Engineer: The target is a STAS/SEC14 domain-containing protein from Pontibacter: MMISRNNTSEVRFDPLHDRLQVHCSRSFDSAGFRSSLLEALTFAKAHYVKHWLLDLREIGELSEEDETWVYAQLFPEMMMTLGEENYLAVLIPEPCYQHLLKESGAEGLTSYNSFIIIHNFYEPEKAHAWLNRRSPHAA

The starting binder is a nanobody: QVQLQESGGGLVEAGGSLRLSCLGSGLLSNFLSVGWFRQAPGKEREFVASIDVIGSSTNYADSVKGRFTISRDNAKNTVYLQMSSLKPEDTAVYYCAGRGLTSPNVWGQGTQVTVSS

Co-folded model of the target and the binder:
Amino acid sequence: MMISRNNTSEVRFDPLHDRLQVHCSRSFDSAGFRSSLLEALTFAKAHYVKHWLLDLREIGELSEEDETWVYAQLFPEMMMTLGEENYLAVLIPEPCYQHLLKESGAEGLTSYNSFIIIHNFYEPEKAHAWLNRRSPHAA
Amino acid sequence: QVQLQESGGGLVEAGGSLRLSCLGSGLLSNFLSVGWFRQAPGKEREFVASIDVIGSSTNYADSVKGRFTISRDNAKNTVYLQMSSLKPEDTAVYYCAGRGLTSPNVWGQGTQVTVSS
């Protein structure tokens, strides 16, 4: 189900898996990206959706400014309105994934923020499986 | 890009304590999490501890759990690693790292910790 679409990003809701899916295209721009995430958040608040797939495989790394915006603006709003145990799977290009793994080991692929739990993937199947398990690891 | 600077390393006897500090040239809150890693001679870099910037959740490697404590002081823009009950196998270069959502880690230059038996 399409929620929103602009030049840079598409937001879909998968009612079967209760999941928001944000796909960023090669025509990336920050305003479009941020607008799409805010529209996704509006939908999540209205429908209590706590599982997110962010597909960045076409763009790779976000800029420092966009990452800071996510941590400083988007995440606090998610925490305040949706509470704990929001899950965010992030699909990145395989070279980016392998670099992150090499630098930090398996621990570097996951953030155990008690409000927003994040894991990086390069394989869509693994990202989907991770979100389907709904497994917060308290370890 | 933010630069990280570790301090507080040194030589300490087994059973002793040491406190490491990680200071950022920019706000550490611009990272998803800040953590400590270590690398002993001839070994791969390994995770030690991390603290998320939002929510202050912590995570520890099994080898240090109960002996090391990670904390942060937002007013001083600093993350600390309090190490106690130190063992010779804790001898390593300790690195502070800032983690982003999609980008490679930002690493400090490292500080040597040597635990004598």
């Amino acid at each position: 189900m399409m929620i929103s679409r602009n030049n840079t990003s598409e937001v879909r809701f998968d009612p079967l898996h209760d999941r928001l899916q944000v796909h960023c295209s090669r025509s990336f721009d920050s305003a479009g990206f941020r607008s799409s995430l805010l529209e996704a958040l509006t939908f999540a608040k209205a429908h209590y959706v706590k599982h997110w797939l962010l597909d960045l495989r076409e763009i790779g790394e976000l800029s420092e400014e966009d990452e800071t915006w996510v941590y400083a603006q988007l995440f606090p709003e998610m925490m305040m309105t949706l509470g704990e145990e929001n899950y965010l799977a992030v699909l990145i290009p395989e070279p980016c994934y392998q670099h992150l793994l090499k630098e930090s080991g398996a621990e570097g692929l996951t953030s155990y923020n008690s409000f927003i739990i994040i894991h990086n993937f390069y394989e869509p199947e693994k990202a989907h499986a991770w979100l389907n398990r709904r497994s917060p690891h308290a370890a | 890009q933010v630069q990280l600077q570790e301090s507080g390393g040194g030589l300490v006897e087994a059973g002793g304590s040491l406190r490491l500090s990680c200071l950022g040239s920019g706000l550490l809150s611009n990272f998803l999490s800040v953590g400590w890693f270590r690398q002993a001679p001839g070994k791969e870099r390994e995770f030690v501890a991390s603290i998320d910037v939002i929510g202050s959740s912590t995570n520890y490697a099994d080898s240090v759990k109960g002996r090391f404590t990670i904390s942060r002081d937002n007013a001083k823009n600093t993350v600390y690693l309090q190490m106690s009950s130190l063992k010779p196998e804790d001898t390593a270069v300790y690195y502070c790292a800032g983690r982003g959502l999609t980008s490679p880690n930002v690493w400090g230059q490292g500080t040597q910790v040597t635990v004598s038996s």

Where do they meet?

Analyst: Every structure and binding effect here comes from computational prediction, not measurement. Numbering is sequential along each chain, with no antibody scheme.

The binder's CDR3 loop lies against acidic target residues Glu61, Glu67 and Glu103 and a hydrophobic patch including Val90, Ile92 and Ile118. CDR1 meets target Tyr71 and Phe75, while CDR2 reaches target Met79 and the loop bearing Asn113. Framework aromatics rest on the target's helical Glu103, Ser104 and Glu107.

Engineer: What does F31H do in CDR1?

Analyst: It ranks lower than the starting design and is dropped. Phenylalanine and histidine both only graze target Tyr71. Binder Leu101 loses its packing against target Val90, so the cost may be indirect.

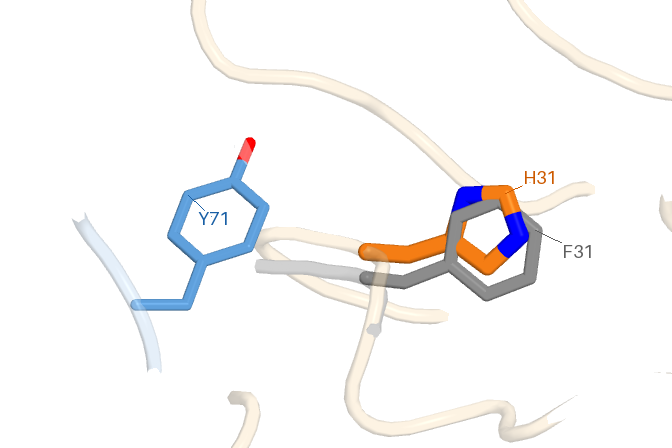
F31H beside target Tyr71, with the old side chain gray, the new one orange and target residues blue. The close-ups each come from a single predicted structure, whose polar contacts are dashed; the discussion ignores those that don't recur across predictions.

Engineer: And S103Y in CDR3?

Analyst: It is predicted to be neutral, so the starting design stays. Serine hydrogen-bonds to target Glu67 through both backbone and side chain. Tyrosine replaces those bonds with packing against target Glu61 and Glu67, apparently an even trade.

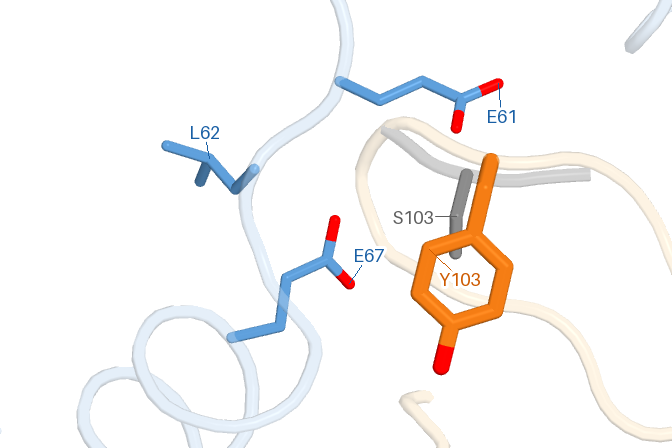
S103Y with target Glu61, Leu62 and Glu67.

Engineer: What about R99F+L101R, both in CDR3?

Analyst: The pair is predicted to be damaging and is not kept. Binder Arg99 originally hydrogen-bonds to target Asn120 and the Gly108 backbone, while binder Leu101 nestles against target Glu67, Tyr71, Val90 and Ile118. The variant cannot be placed reliably. Losing arginine's bonds or pushing a charge into hydrophobic surroundings could each be responsible.

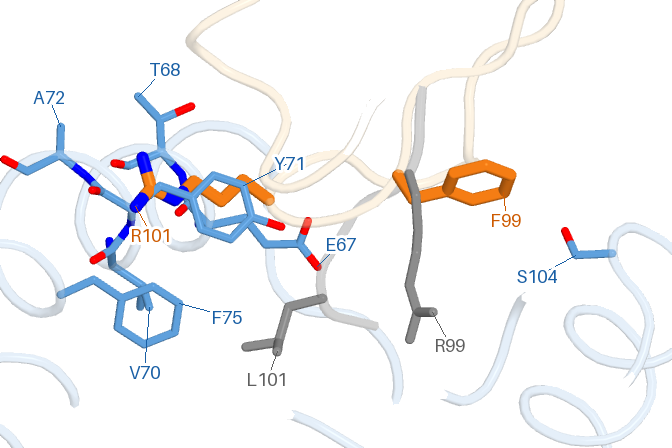
R99F+L101R overlaid on the earlier design's pose, with target residues including Glu67, Tyr71 and Phe75.

Engineer: Back in CDR1, how does F31I fare?

Analyst: It scores below the starting design, so phenylalanine stays. Isoleucine likewise just brushes target Tyr71, but the binder shifts, and its Arg99 gains a hydrogen bond to the target's Leu109 backbone. Phenylalanine may help shape CDR1, since its slight target contact explains little.

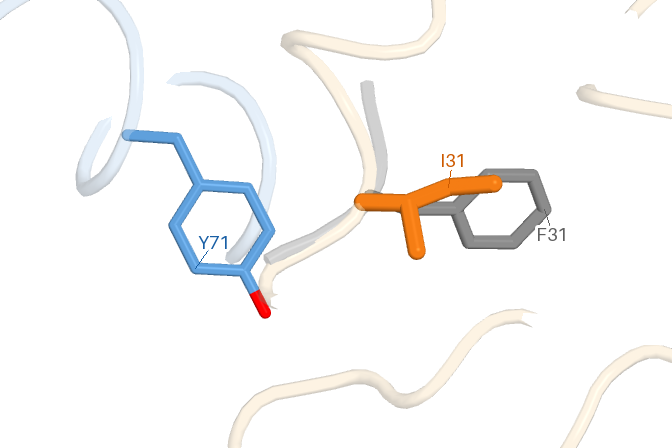
F31I beside target Tyr71.

Engineer: What happens with S103R in CDR3?

Analyst: The modelled interaction gets much stronger, making this the best design so far. Arginine gives up serine's side-chain bond to target Glu67 but keeps the backbone one. It adds a salt bridge to target Glu61, a hydrogen bond to the Leu62 backbone, and packing along Leu62, Ser63, Glu64 and Glu67. A long, positive side chain plausibly suits this acidic stretch in a way uncharged tyrosine cannot. Binder Ser57 and Asn59 also gain bonds to the target backbone.

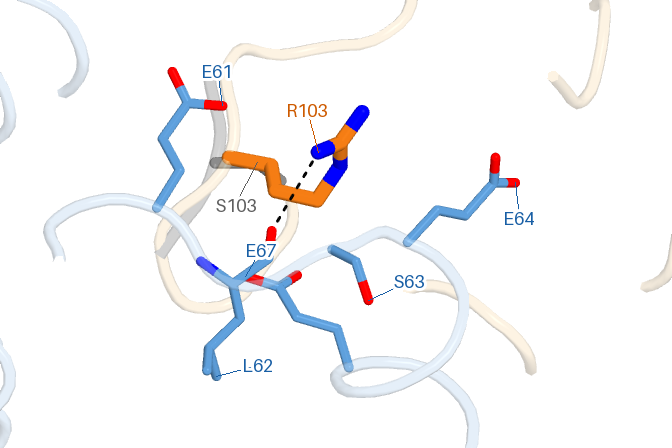
S103R with target Glu61, Leu62, Ser63, Glu64 and Glu67.

Engineer: Building on that, what about S56G+N105S, in CDR2 and CDR3?

Analyst: This variant ranks lower and is set aside. Binder position 56 makes no lasting contact either way. At 105, serine exchanges asparagine's hydrogen bond to target Ser104 for one to target Glu103, and stops packing against that glutamate. Binder Trp107 also loses its bond to it. That rearrangement may be the cost, though added flexibility from glycine could contribute.

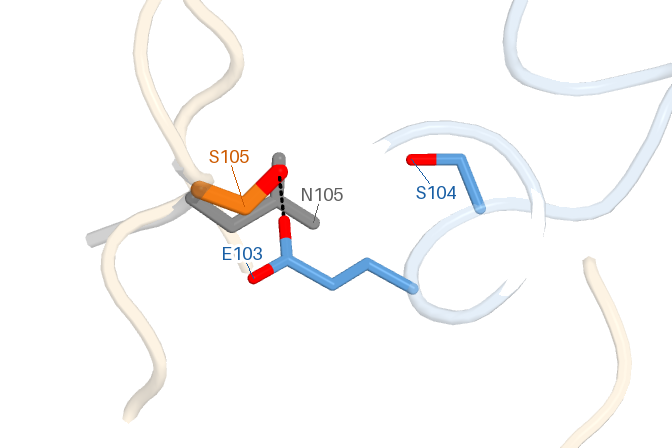
N105S with target Glu103 and Ser104.

Engineer: How does G55V in CDR2 compare?

Analyst: It is predicted to be tolerated, with no advantage, so glycine remains. Valine reaches target Asn113 and Phe115, where glycine has no stable contact. However, binder Phe47 leaves target Gly108, and binder Asn59 loses its bond to the target's Glu107 backbone, perhaps cancelling the gain.

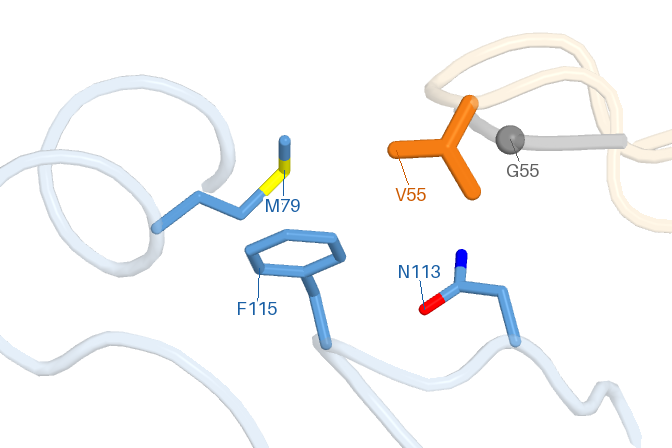
G55V with target Met79, Asn113 and Phe115.

Engineer: And N59H+T102V, in CDR2 and CDR3?

Analyst: The pair is predicted to be beneficial, and both join S103R in the best design so far. Histidine trades asparagine's bond to the target's Glu107 backbone for packing against target Tyr112. Valine loses threonine's side-chain bonds to target Leu62 and Glu67, but extends its packing from target Leu62 and Ile92 to Leu56, Glu61 and Val90. A methyl in place of a hydroxyl may suit that largely hydrophobic spot. Binder Ile54 also gains a backbone bond to target Asn113. Neither substitution can be credited alone.

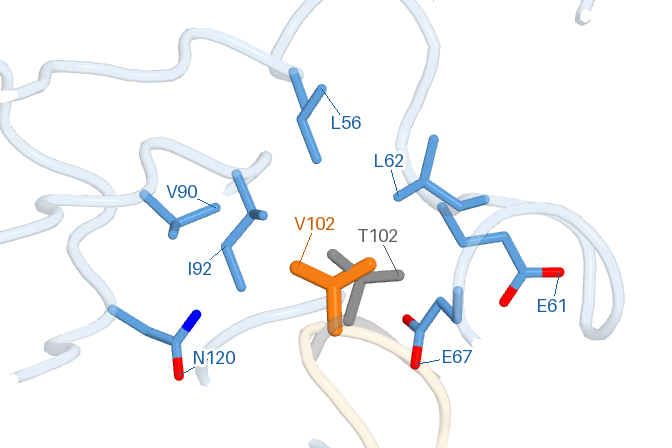
T102V with target residues including Leu56, Leu62, Val90 and Ile92.

Engineer: What does I54V+R103V do in those same loops?

Analyst: It scores far below the best design so far and is dropped. Binder Ile54 ordinarily touches target Phe75 and Met79, while binder Arg103 runs along target Ser63, Glu64 and Glu67 and bonds to the Leu62 backbone. No dependable arrangement emerges for the variant. The valines may be too short, but their effects cannot be separated.

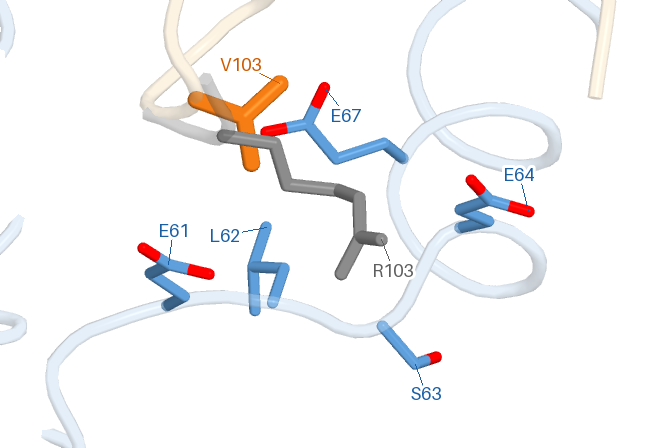
R103V with target Glu61, Leu62, Ser63, Glu64 and Glu67.

Engineer: And I54Q by itself?

Analyst: The modelled interaction gets weaker, so isoleucine stays. Glutamine merely skims target Pro76, giving up the packing against target Phe75 and Met79 and the backbone bond to Asn113. A polar amide seems a poor match for this greasy surface.

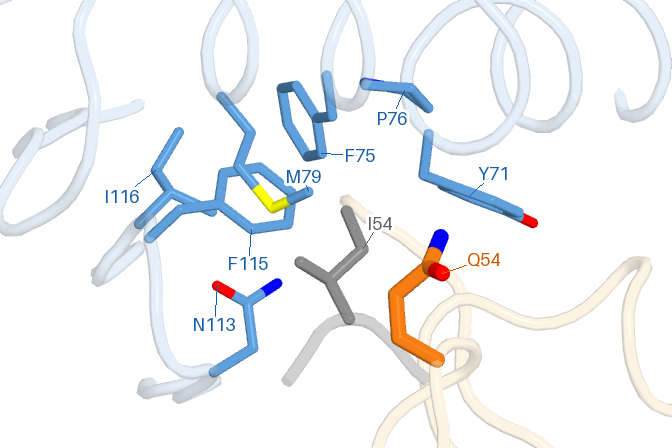
I54Q with target residues including Phe75, Pro76, Met79 and Asn113.

Engineer: In CDR3, what comes of L101N?

Analyst: It is predicted to be severely damaging and is not kept. Leucine's backbone hydrogen-bonds to target Glu67, Tyr71 and Asn120, and the residue fits against target Glu67, Val90 and Ile118. With asparagine, the binder's placement is uncertain. Presumably the smaller, polar side chain cannot replace that hydrophobic packing.

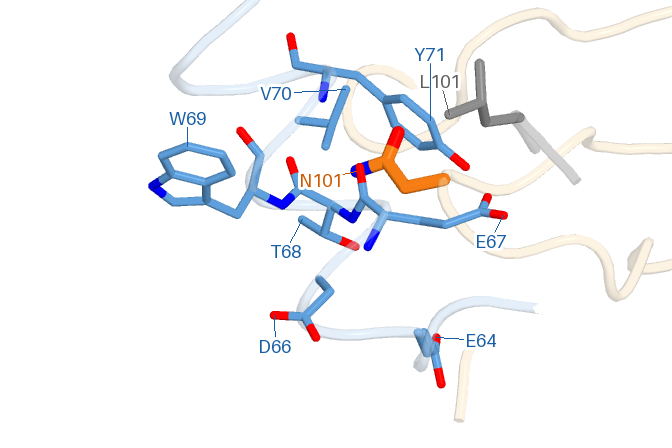
L101N overlaid on the earlier design's pose, with target residues including Glu67, Val70 and Tyr71.

Engineer: What about L101D?

Analyst: It ranks far lower than the best design so far, which keeps its leucine. There is no trustworthy structure to read new contacts from. Aspartate would bring a negative charge near target Glu67 and remove leucine's packing against Val90 and Ile118, both plausible penalties.

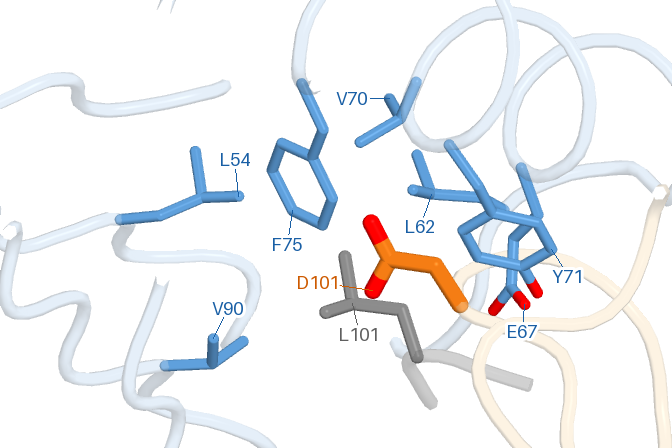
L101D overlaid on the earlier design's pose, with target residues including Glu67, Tyr71 and Val90.

Engineer: How about N30G+P104T, in CDR1 and CDR3?

Analyst: Together they are predicted to be strongly deleterious, and neither is retained. Glycine swaps asparagine's packing against target Thr68 for a backbone bond to target Tyr71. Threonine touches target His99, just as proline does. Elsewhere, binder Phe47, Ile54 and Arg99 each lose a contact. Both substitutions could loosen their loops, but this variant cannot apportion the effect.

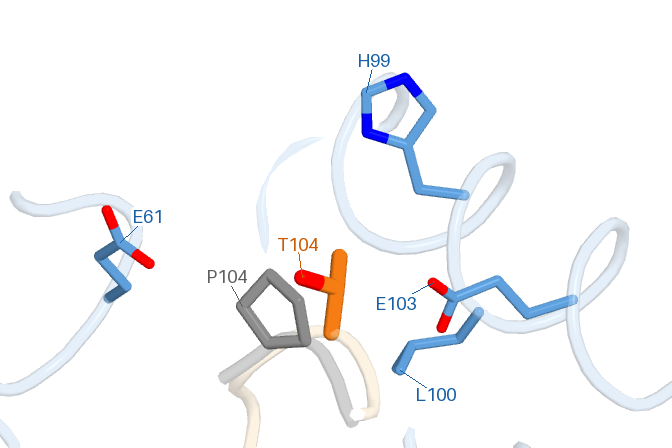
P104T with target Glu61, His99, Leu100 and Glu103.

Engineer: What does L101V give?

Analyst: A much weaker modelled interaction, so leucine stays. Valine keeps contact with target Glu67 and Ile118 and picks up Phe75, but loses Val90 and the backbone bonds to Tyr71 and Asn120. Being hydrophobic is apparently not enough. Leucine's extra reach may also seat the backbone for those bonds.

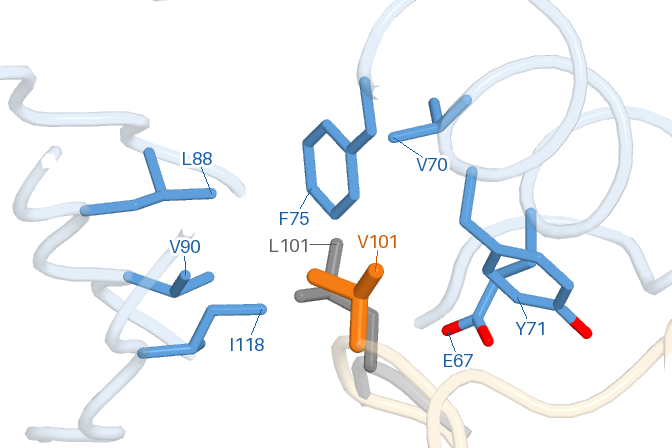
L101V with target residues including Glu67, Phe75, Val90 and Ile118.

Engineer: And S33I+S57V, in CDR1 and CDR2?

Analyst: The variant ranks far lower and is discarded. Binder Ser33 has no consistent contact, and Ser57 only brushes target Tyr112, Asn113 and Ser114. Their replacements pack against target Ser111 and Asn113, respectively. Meanwhile binder Leu32 loses target Ile118, and binder Ile54 loses target Phe75 and its bond to Asn113. Extra bulk against this polar loop may displace more useful contacts.

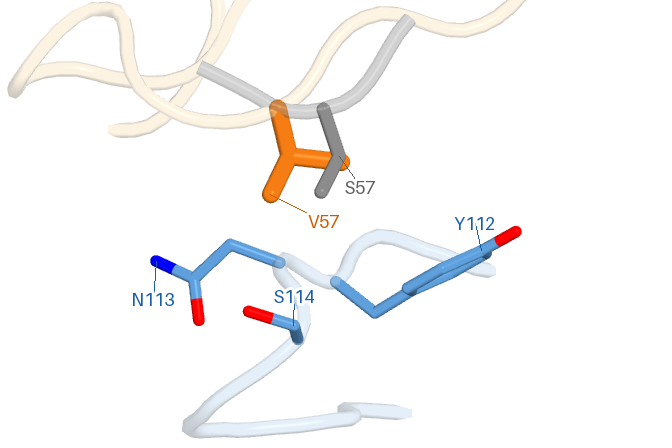
S57V with target Tyr112, Asn113 and Ser114.

Engineer: What does P104T do alone?

Analyst: It scores far below the best design so far, so it can do the damage without N30G, and proline stays. Here threonine leaves target His99 and hydrogen-bonds to target Ser104. Binder Phe47 and Ile54 again lose contacts, and a regained salt bridge from binder Arg103 to target Glu61 does not compensate. Proline's ring probably holds CDR3 in a useful shape.

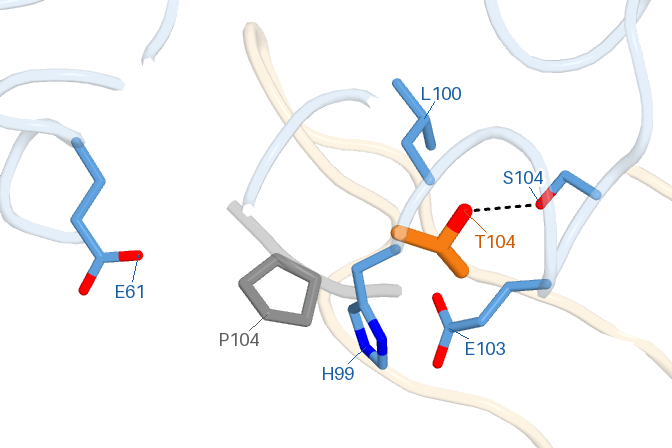
P104T with target Glu61, His99, Leu100, Glu103 and Ser104.

Engineer: How does L101Y fare?

Analyst: It is predicted to be highly deleterious and is dropped. The variant has no well-defined position on the target. Tyrosine's ring may be too large for the space leucine occupies among target Glu67, Val90 and Ile118.

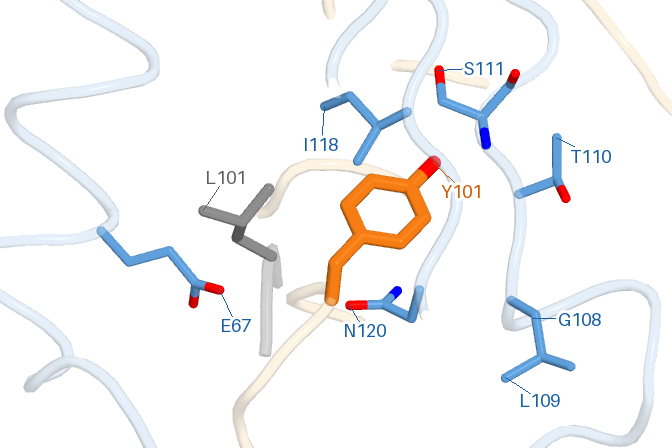
L101Y overlaid on the earlier design's pose, with target residues including Glu67, Ile118 and Asn120.

Engineer: And T58S in CDR2?

Analyst: It is predicted to be advantageous and is carried forward. Neither threonine nor serine holds a target contact. Elsewhere, binder Asp52 and Arg99 gain bonds to the target backbone at Tyr112 and Thr110, respectively. Binder Ile54 gains packing against target Phe115 while losing its backbone bond to Asn113. Removing a methyl may let CDR2 settle differently, though the contacts do not show how.

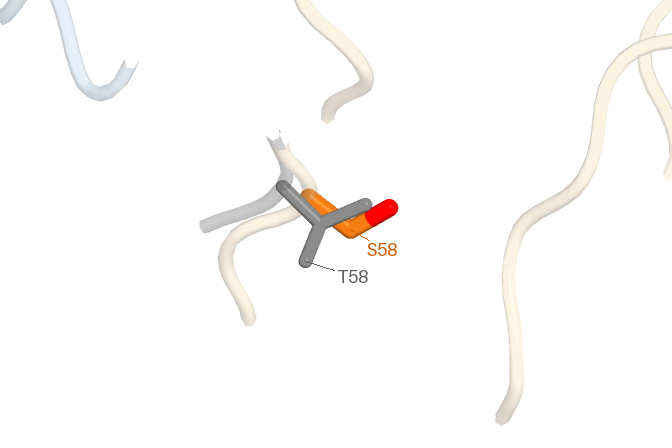
T58S, with no target residue close enough to be drawn.

Engineer: Which design comes out best overall?

Analyst: The one carrying T58S+N59H+T102V+S103R, which ranks far higher than the start and has a confidently predicted interface.

Its sequence is: QVQLQESGGGLVEAGGSLRLSCLGSGLLSNFLSVGWFRQAPGKEREFVASIDVIGSSSHYADSVKGRFTISRDNAKNTVYLQMSSLKPEDTAVYYCAGRGLVRPNVWGQGTQVTVSS

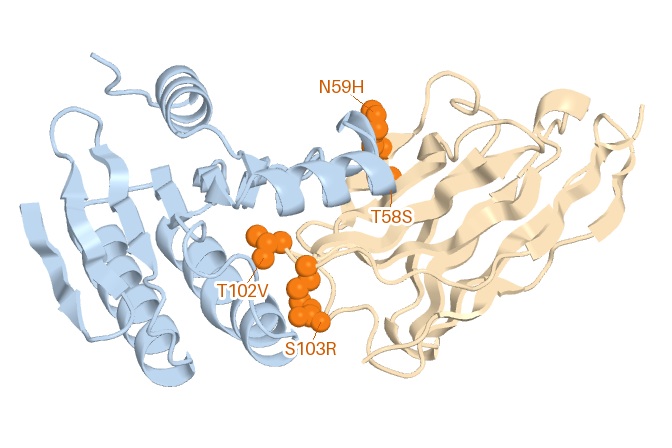
The whole final complex, with the target pale blue, the binder pale orange and the side chains of T58S+N59H+T102V+S103R as orange spheres.

Engineer: So what does this target want from a binder?

Analyst: The predictions favor an interface centred on binder positions 101 to 104. They favor leucine at 101, against target Val90 and Ile118, and a rigid proline at 104. At 103 they prefer arginine, whose length and charge appear to suit the target's acidic stretch from Glu61 to Glu67. Its packing and backbone bonds persist even though its salt bridge comes and goes. Hydrophobic Val102 and aromatic His59 in the binder are supported only as a pair.

Around that core, the predictions favor binder Ile54 against target Phe75 and Met79, and a small serine at binder position 58. The best design also keeps binder Asp52, Arg99, Asn105 and Trp107 as hydrogen-bonding partners, with Leu32, Phe37 and Phe47 supplying packing.

They argue against polar, charged, shorter or bulkier replacements for binder Leu101, threonine at 104, glutamine at 54, histidine or isoleucine at 31, and adding hydrophobic bulk at 33 and 57 together. A new local contact often brings no predicted gain when contacts elsewhere are lost, so each substitution is best judged across the whole interface.